# Shaping a nanobody against a ribbon-helix-helix antitoxin

Our starting design is a 112-residue nanobody, modelled against a ribbon-helix-helix antitoxin protein from Bacillota. Every structure and binding verdict here comes from computation, not measurement.

Target sequence: MMEAIYTFNGKDITMNVCLQIRAVVNIIQEQLNLSFEDAMLEFYRSETYKTLQQTENALWAESPEFITDMFFAEREGREF

Starting nanobody: EVQLVESGGGLVQAGGSLRLSCVASGITGGLYHMAWYRQPPGNERDWVATILRSQIFYADSVKGRFTVSRDNAKNTLYLQMNSLEPEDTATYYCWDVSRRIWGQGTLVTVSS

Predicted structure:
């Protein structure tokens, strides 16, 4: 039995979260003109990513554009 | 600058009810993605509930007893707590998920 990495309300939402991570990293890559690996590192170091991993707050249910906007607000030190 | 201030905590007998308020100041986008957390004395912060626009999610331990509501005209998030038990004793915090801002907390003590 494979263990779920991410759960919410007793449901395995690992695929949902992974798809969101990929979508957000793709947007970051395009906007910052970074390699995939560098965009991943930028996102994984952020508080936005840590918040996304805490599935009970339901950030994973927002759009990738919303999550990316959170990331850039954090990065730029501005209010979201 | 956005700030969150909780109020409404206090001492209540088991089986009783309390209504907590979380008033936001300095917001421009409303209280659309918010959560309630609690920290029992000497323990880690536990998730209680999340409101995402019109969807509300509850931890199993409070489902059916606690209700979240929102009044956007007053920039206020509410937590209605019914059928309180001593295990509900904690400092309760509101959390703005997208802005990652915590309130200062309000203490709820449930006596047996």
């Amino acid at each position: 039995m494979m263990e779920a990495i991410y759960t919410f309300n007793g449901k395995d939402i690992t695929m949902n979260v992974c798809l969101q991570i990929r979508a957000v990293v793709n947007i970051i890559q395009e906007q910052l003109n970074l390699s995939f690996e560098d965009a991943m590192l930028e996102f994984y170091r952020s508080e936005t990513y840590k918040t996304l991993q805490q599935t009970e707050n339901a950030l994973w249910a927002e759009s990738p554009e919303f999550i990316t906007d959170m990331f850039f607000a954090e990065r730029e030190g501005r209010e979201f | 600058e956005v700030q969150l201030v909780e109020s409404g905590g206090g001492l209540v007998q088991a089986g009783g009810s309390l209504r907590l308020s979380c008033v936001a100041s300095g917001i421009t986008g409303g209280l659309y993605h918010m959560a309630w957390y609690r920290q029992p004395p000497g323990n880690e912060r536990d998730w209680v509930a999340t409101i995402l626009r019109s969807q509300i999610f509850y931890a199993d331990s409070v489902k059916g007893r606690f209700t979240v509501s929102r009044d956007n005209a007053k920039n206020t998030l509410y937590l209605q707590m019914n059928s309180l038990e001593p295990e509900d004793t904690a400092t309760y915090y509101c959390w703005d998920v997208s802005r990652r801002i915590w309130g200062q907390g309000t203490l709820v003590t449930v006596s047996s």

Numbering is sequential along each chain, with no antibody scheme applied.

The binder's W47 (framework) and T50 (CDR2) hydrogen-bond to the backbone of target E56, and its H33 (CDR1) to the backbone of target N57. Target E62 meets the binder's H33, L52 and R53, while binder F57 rests on target F8 and A58. From CDR3, V97 lies against target N57, S98 against target F66, M70 and F80, and R100 against target E47 and E74.

Each mutant is built on, and compared with, the best design so far: the baseline. All mutations are in the binder.

## 1. R53→G/S98→Y

How does R53→G/S98→Y look for binding? Very poor: predicted binding falls steeply.

Glycine removes the CDR2 salt bridge to target E62, while tyrosine puts a large ring where a small serine meets target F66, M70 and F80. Lost charge pairing or crowding could be responsible, but the model finds no reliable pose to tell us which.

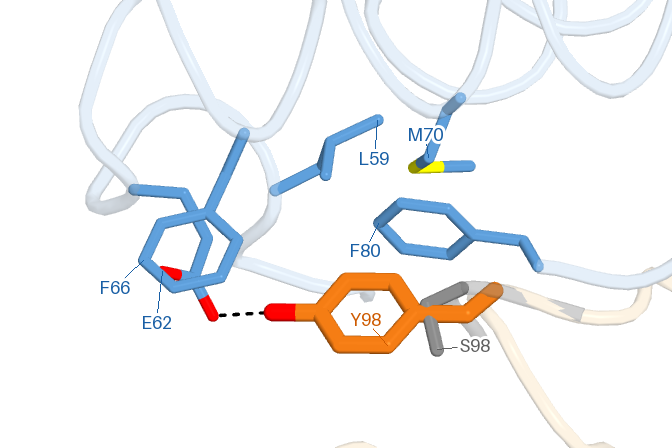
S98→Y near target F66, M70 and F80, with the old side chain gray, the new one orange and target residues blue. Only one of the repeated predictions is pictured each time, with dashes for its possible hydrogen bonds; the text follows the consensus of the predictions, so the two can differ.

## 2. R100→K

Is the nanobody a worse binder after R100→K? Yes, it is predicted to bind far worse.

In CDR3, R100 lies along target E47 and E74 and forms a salt bridge with the latter. Lysine keeps the charge but lacks arginine's broad, flat tip, and the docking becomes uncertain. Positive charge alone seems insufficient here.

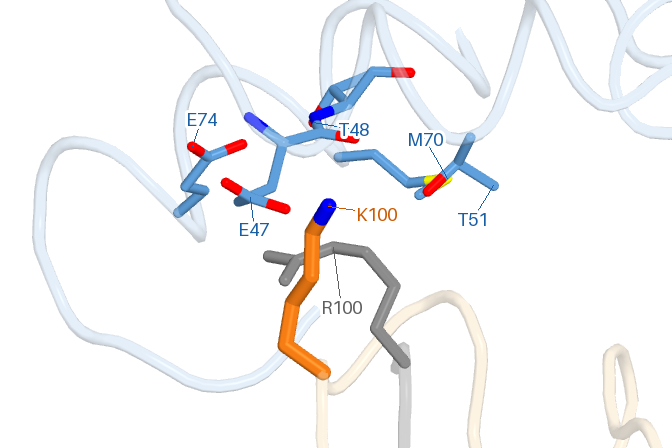
R100→K with target E47, M70 and E74.

## 3. F57→L/R99→H/R100→Q

Does F57→L/R99→H/R100→Q raise binding, lower it or leave it unchanged? It lowers predicted binding sharply.

Leucine takes away the aromatic ring resting on target F8 and A58, and glutamine cannot form a salt bridge with target E74. Histidine replaces an arginine that only grazes target E79 and F80. With no dependable pose, we cannot divide the blame.

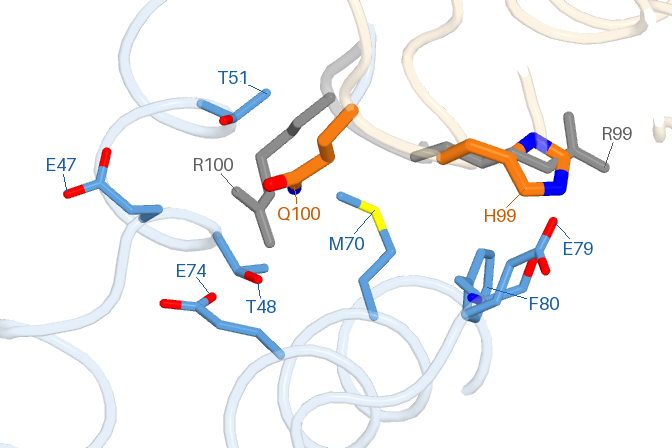
R100→Q and R99→H, overlaid on the baseline's pose, near target E47, E74, E79 and F80.

## 4. L52→F

Would the L52→F mutant outcompete the baseline for the target? No, it would be expected to lose.

L52, in CDR2, sits against target E62. Phenylalanine adds a rigid ring with no hydrogen-bond donor for the carboxylate. That may suit an acidic neighbour badly, although the mutant's placement is too uncertain to show it.

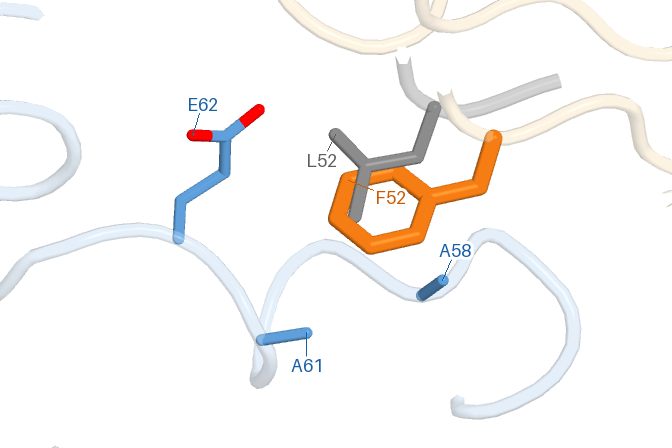
L52→F beside target A58, A61 and E62.

## 5. R53→L/R99→H/R100→A

What is the outlook for R53→L/R99→H/R100→A? Poor: modelled binding deteriorates greatly.

Three arginines go at once, including those paired with target E62 and E74, and no convincing complex emerges. Stripping so much positive charge from a binder facing glutamates is a plausible cause, but no single mutation is isolated.

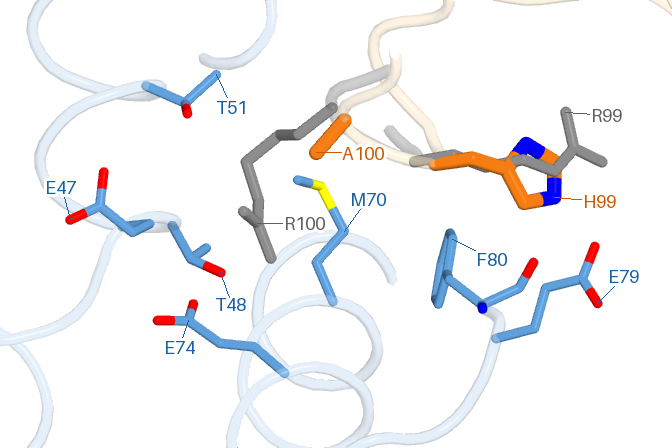
R100→A and R99→H, overlaid on the baseline's pose, near target E47, E74, E79 and F80.

## 6. H33→Y/S98→F

Does the nanobody bind less well with H33→Y/S98→F? Yes, much less well, by prediction.

H33 hydrogen-bonds to both target E62 and the backbone of target N57, an arrangement the longer tyrosine may not reproduce. Phenylalanine again brings a ring to position 98, facing target F66, M70 and F80. Either could explain why the model cannot settle on a pose.

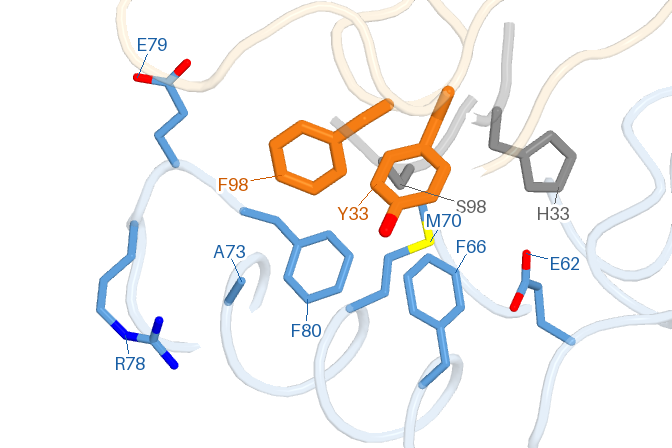
H33→Y and S98→F with target E62, F66, M70 and F80.

## 7. R100→L

Is binding increased, decreased or unchanged by R100→L? Increased, according to the prediction.

Leucine gives up the salt bridge but stays against target E74, and it now packs against target T51 and M70. Even glutamate has a nonpolar stem, so this site may reward a fitted hydrophobic group more than a charge. L100 enters the baseline.

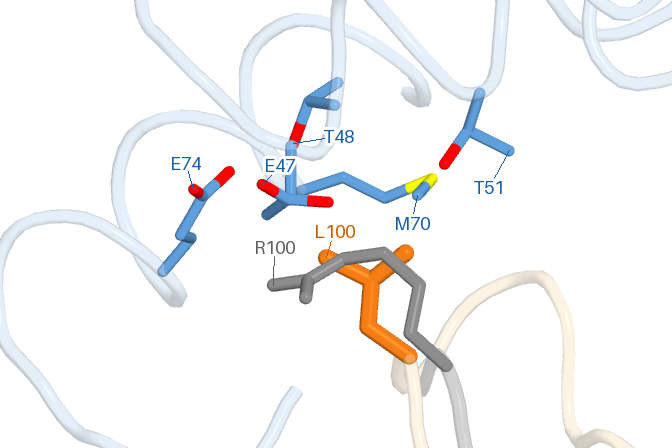
R100→L among target E47, T51, M70 and E74.

## 8. Y32→R/F57→W

Would Y32→R/F57→W beat the baseline in a contest for the target? Yes, it is predicted to win.

In CDR1, arginine keeps the tyrosine's contact with target F66 and adds a salt bridge to target E62. In CDR2, tryptophan's larger ring covers target F8 and A58, where phenylalanine in this baseline reaches only F8. Binder R99 also gains a hydrogen bond to the backbone of target F80. Either mutation could be helping, and both are carried forward.

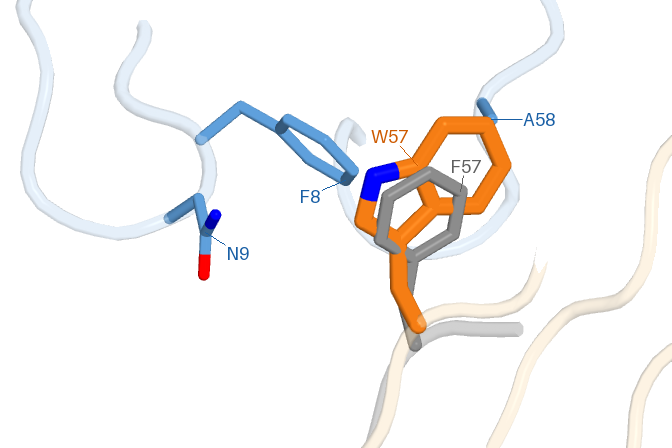
F57→W with target F8, N9 and A58.

## 9. G26→H/V97→N

How do the prospects look with G26→H/V97→N? Poor, with a large drop in computed binding.

G26, in CDR1, only brushes target E79, whereas V97 sits against target N57. Asparagine makes that nonpolar contact polar, and histidine restricts a flexible backbone position. Without a trustworthy pose, both remain suspects.

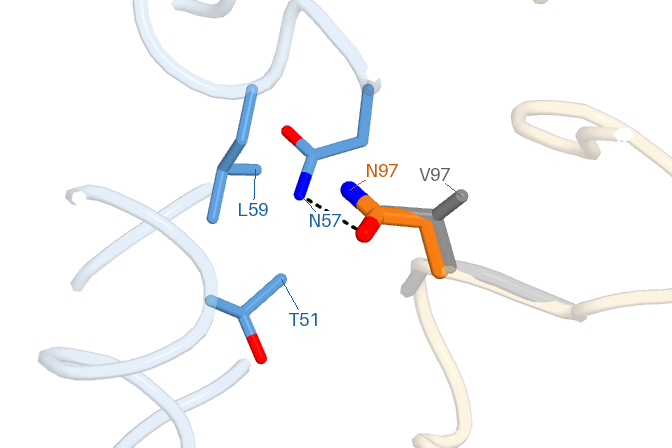
V97→N near target T51, N57 and L59.

## 10. G26→I/L52→Q/S98→P

Is the nanobody a worse binder after G26→I/L52→Q/S98→P? No, it is predicted to bind better.

Glutamine stays against target E62 and adds a hydrogen bond that leucine cannot make. Proline keeps serine's contacts with target F66 and F80, and may stiffen CDR3. I26 has no lasting contact with the target.

Elsewhere, binder H33 gains contact with target A58, while R32 loses target E62 and F66, and R99 loses its hydrogen bond to target F80. The gain belongs to the set, and all three mutations join the baseline.

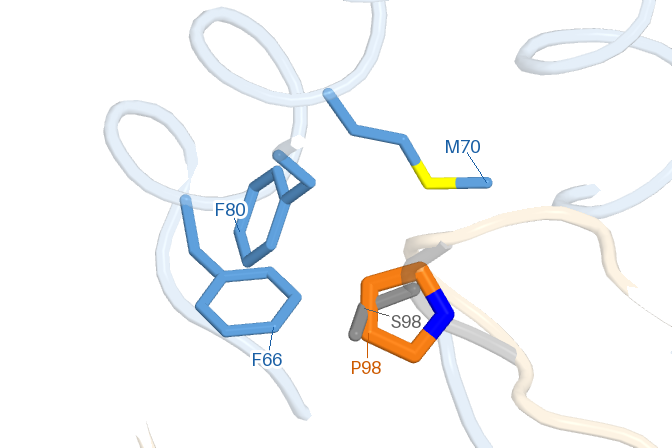
S98→P facing target F66, M70 and F80.

## 11. W57→F/P98→S

Which way, if either, does W57→F/P98→S move binding? Downward, and a long way, in the prediction.

Both positions revert to their starting residues. F57 still meets target F8 and A58, and S98 still meets target F66 and F80, so the contacts do not explain the loss. Ring area or loop rigidity may matter; at least one of W57 and P98 appears valuable.

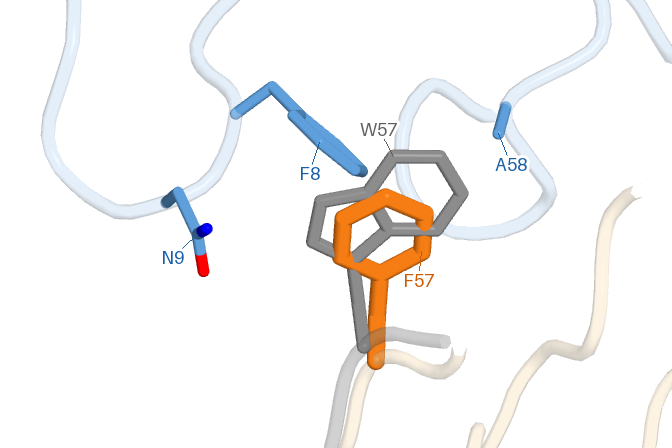
W57→F with target F8, N9 and A58.

## 12. T50→G/P98→Q/L100→D

Would the T50→G/P98→Q/L100→D mutant outcompete the baseline? No, it would be expected to lose badly.

Glycine removes the side chain from a residue that hydrogen-bonds to target E56 and touches target N57. Glutamine brings a flexible polar group toward target F66 and F80. Aspartate places negative charge near target E47 and E74, where repulsion is likely. Any of these could account for the uncertain docking.

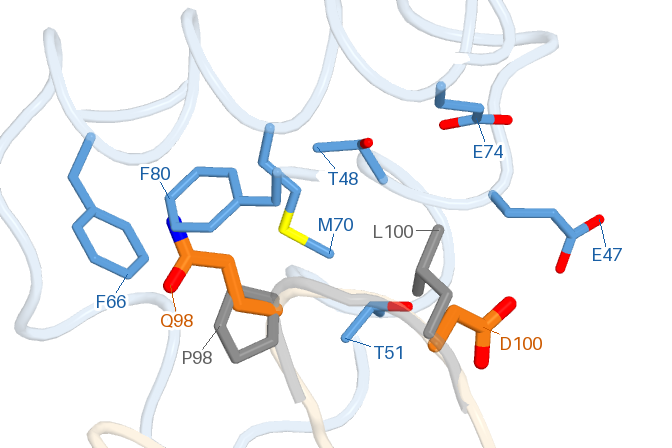
P98→Q and L100→D, overlaid on the baseline's pose, with target E47, F66, M70, E74 and F80.

## 13. R53→I/R99→W

How does R53→I/R99→W look for binding? Unpromising: predicted binding deteriorates severely.

Isoleucine cannot keep the salt bridge to target E62, and tryptophan adds bulk where R99 hardly reaches target F80. No credible pose results. Every mutant lacking R53 has fared badly, but always with other mutations present, so its importance remains an inference.

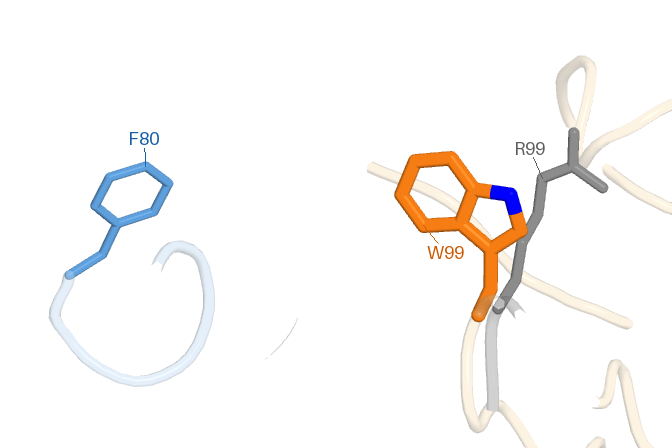
R99→W beside target F80.

## 14. T28→I/T50→K

Does T28→I/T50→K leave us with a weaker binder? Yes, a much weaker one by prediction.

T28, in CDR1, makes no consistent target contact, while T50 lies close against target N57 and bonds to the backbone of target E56. A long, charged lysine may not fit there. That makes it the likelier culprit, though the mutant's pose is unresolved and the mutations are not tested separately.

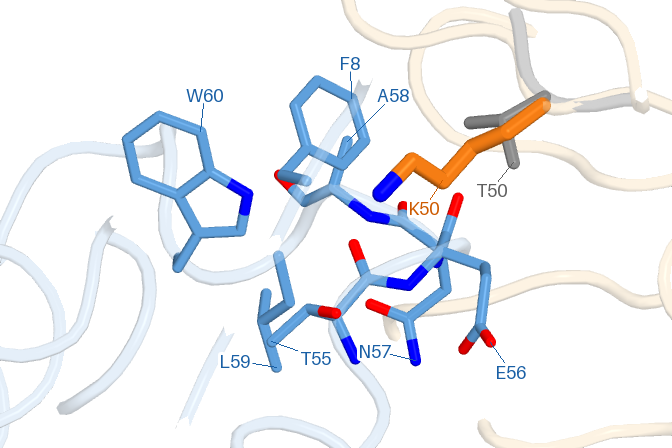
T50→K, overlaid on the baseline's pose, near target E56, N57 and A58.

## 15. R99→Y

Does R99→Y increase binding, decrease it or make no difference? It decreases predicted binding greatly.

Where arginine only skims target F80, tyrosine packs against target E79 and F80 and hydrogen-bonds to the F80 backbone. Binder Q52 gains a hydrogen bond to the backbone of target A58, and P98 reaches target M70, though H33 loses its contact with A58. These mostly added contacts do not explain the result. Perhaps arginine's charge helps at a distance against this acidic target.

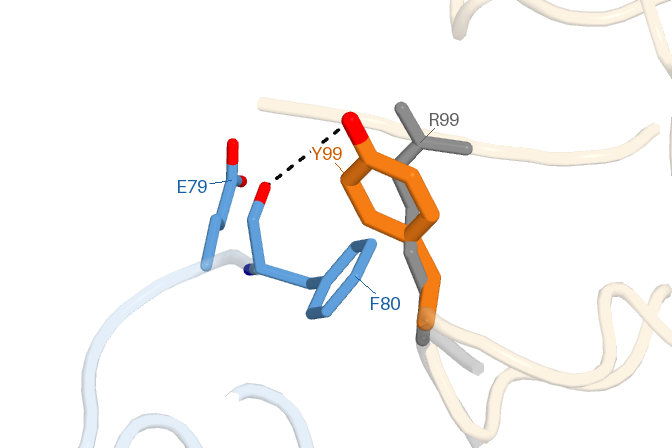
R99→Y with target E79 and F80.

## 16. P98→G

Would P98→G win out over the baseline? No, it is predicted to lose.

Proline's ring sits against target F66 and F80, whereas glycine makes only glancing contact with them and with target M70. Binder R99 moves onto F80, evidently without making up the difference. This single mutation supports proline's value, probably as nonpolar surface, backbone restraint or both.

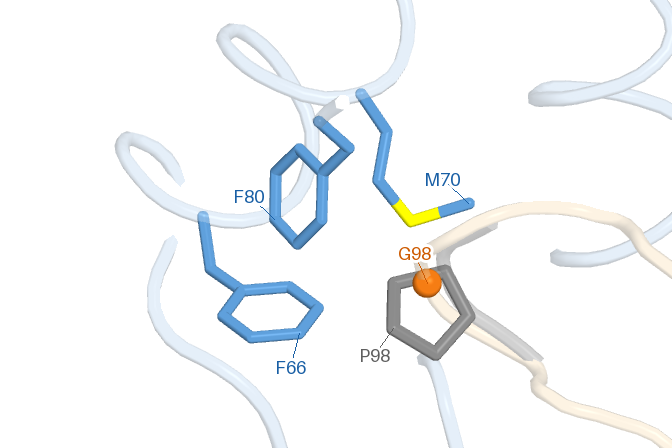
P98→G facing target F66, M70 and F80.

## 17. L100→V

What are the prospects for L100→V? Poor: computed binding drops steeply.

In this baseline, leucine packs against target E47, M70 and E74. Valine, one carbon shorter and branched nearer the backbone, only grazes target T51 and M70. Being hydrophobic is apparently not enough without the right reach and shape.

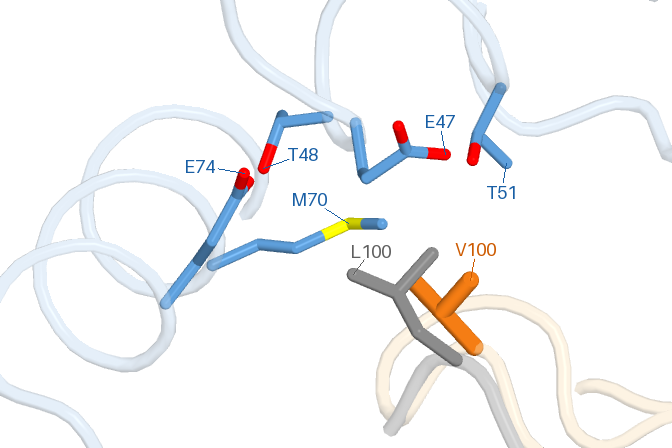
L100→V among target E47, T51, M70 and E74.

## 18. R99→E/L100→M

Is the nanobody a worse binder after R99→E/L100→M? Yes, it is predicted to be far worse.

Glutamate reverses the charge near target F80 and its acidic neighbour E79. Methionine offers target E47, M70 and E74 a flexible, unbranched chain in place of leucine. The model gives no firm pose, and we cannot judge methionine apart from the charge reversal.

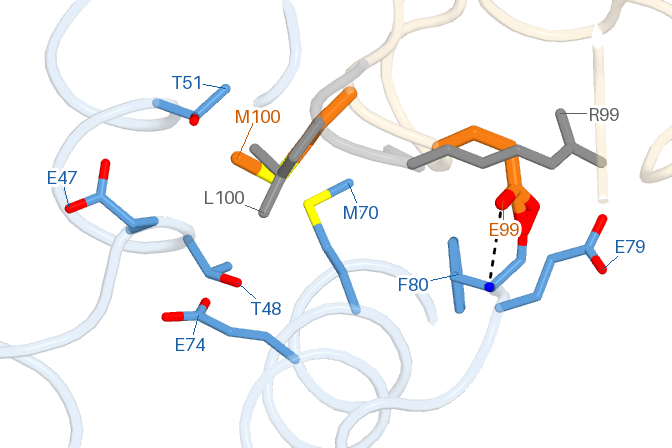
L100→M and R99→E with target E47, M70, E74, E79 and F80.

## What does this target want from a binder?

The best design is mutant 10, carrying G26→I/Y32→R/L52→Q/F57→W/S98→P/R100→L relative to the start. It is predicted to bind far better than the starting nanobody, with a confidently modelled interface.

Final nanobody: EVQLVESGGGLVQAGGSLRLSCVASIITGGLRHMAWYRQPPGNERDWVATIQRSQIWYADSVKGRFTVSRDNAKNTLYLQMNSLEPEDTATYYCWDVPRLIWGQGTLVTVSS

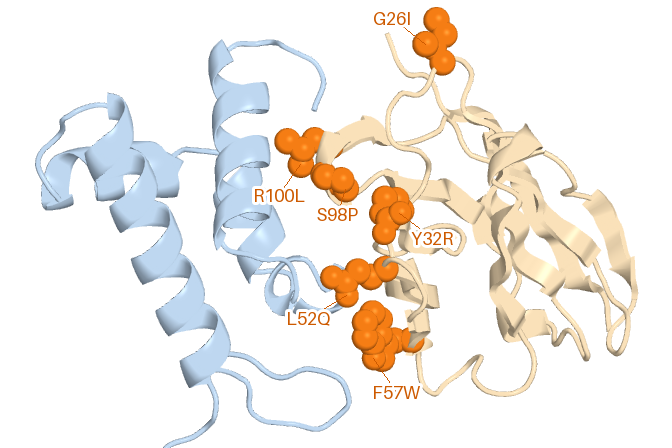
The whole final complex, with the target pale blue, the binder pale orange and side chains that differ from the start as orange spheres.

The predictions favor a polar centre flanked by nonpolar contacts. At the centre, the binder's W47, T50 and H33 hydrogen-bond to the backbone of target E56 and N57, with V97 resting on N57. Target E62 is met by hydrogen-bond donors at binder positions 33 and 52 and by arginine at 53. Support for these residues comes mostly from their contacts and from combined mutations.

On one flank, the favored design lays tryptophan 57 over target F8 and A58. On the other, it sets a compact, rigid proline 98 against target F66 and F80, and leucine 100 against target E47, M70 and E74. Arginine is worth keeping at binder position 99 despite its slight contact. The binder's I26 and R32 come along in improved mutants, but neither holds a steady contact in the final model.

Single mutations argue against phenylalanine at binder position 52, glycine at 98, tyrosine at 99, and lysine or valine at 100. Less directly, the predictions discourage aromatic rings at 98, acidic residues at 99 or 100, and replacing T50 or R53. Neither a conserved charge nor extra contacts guarantees better predicted binding.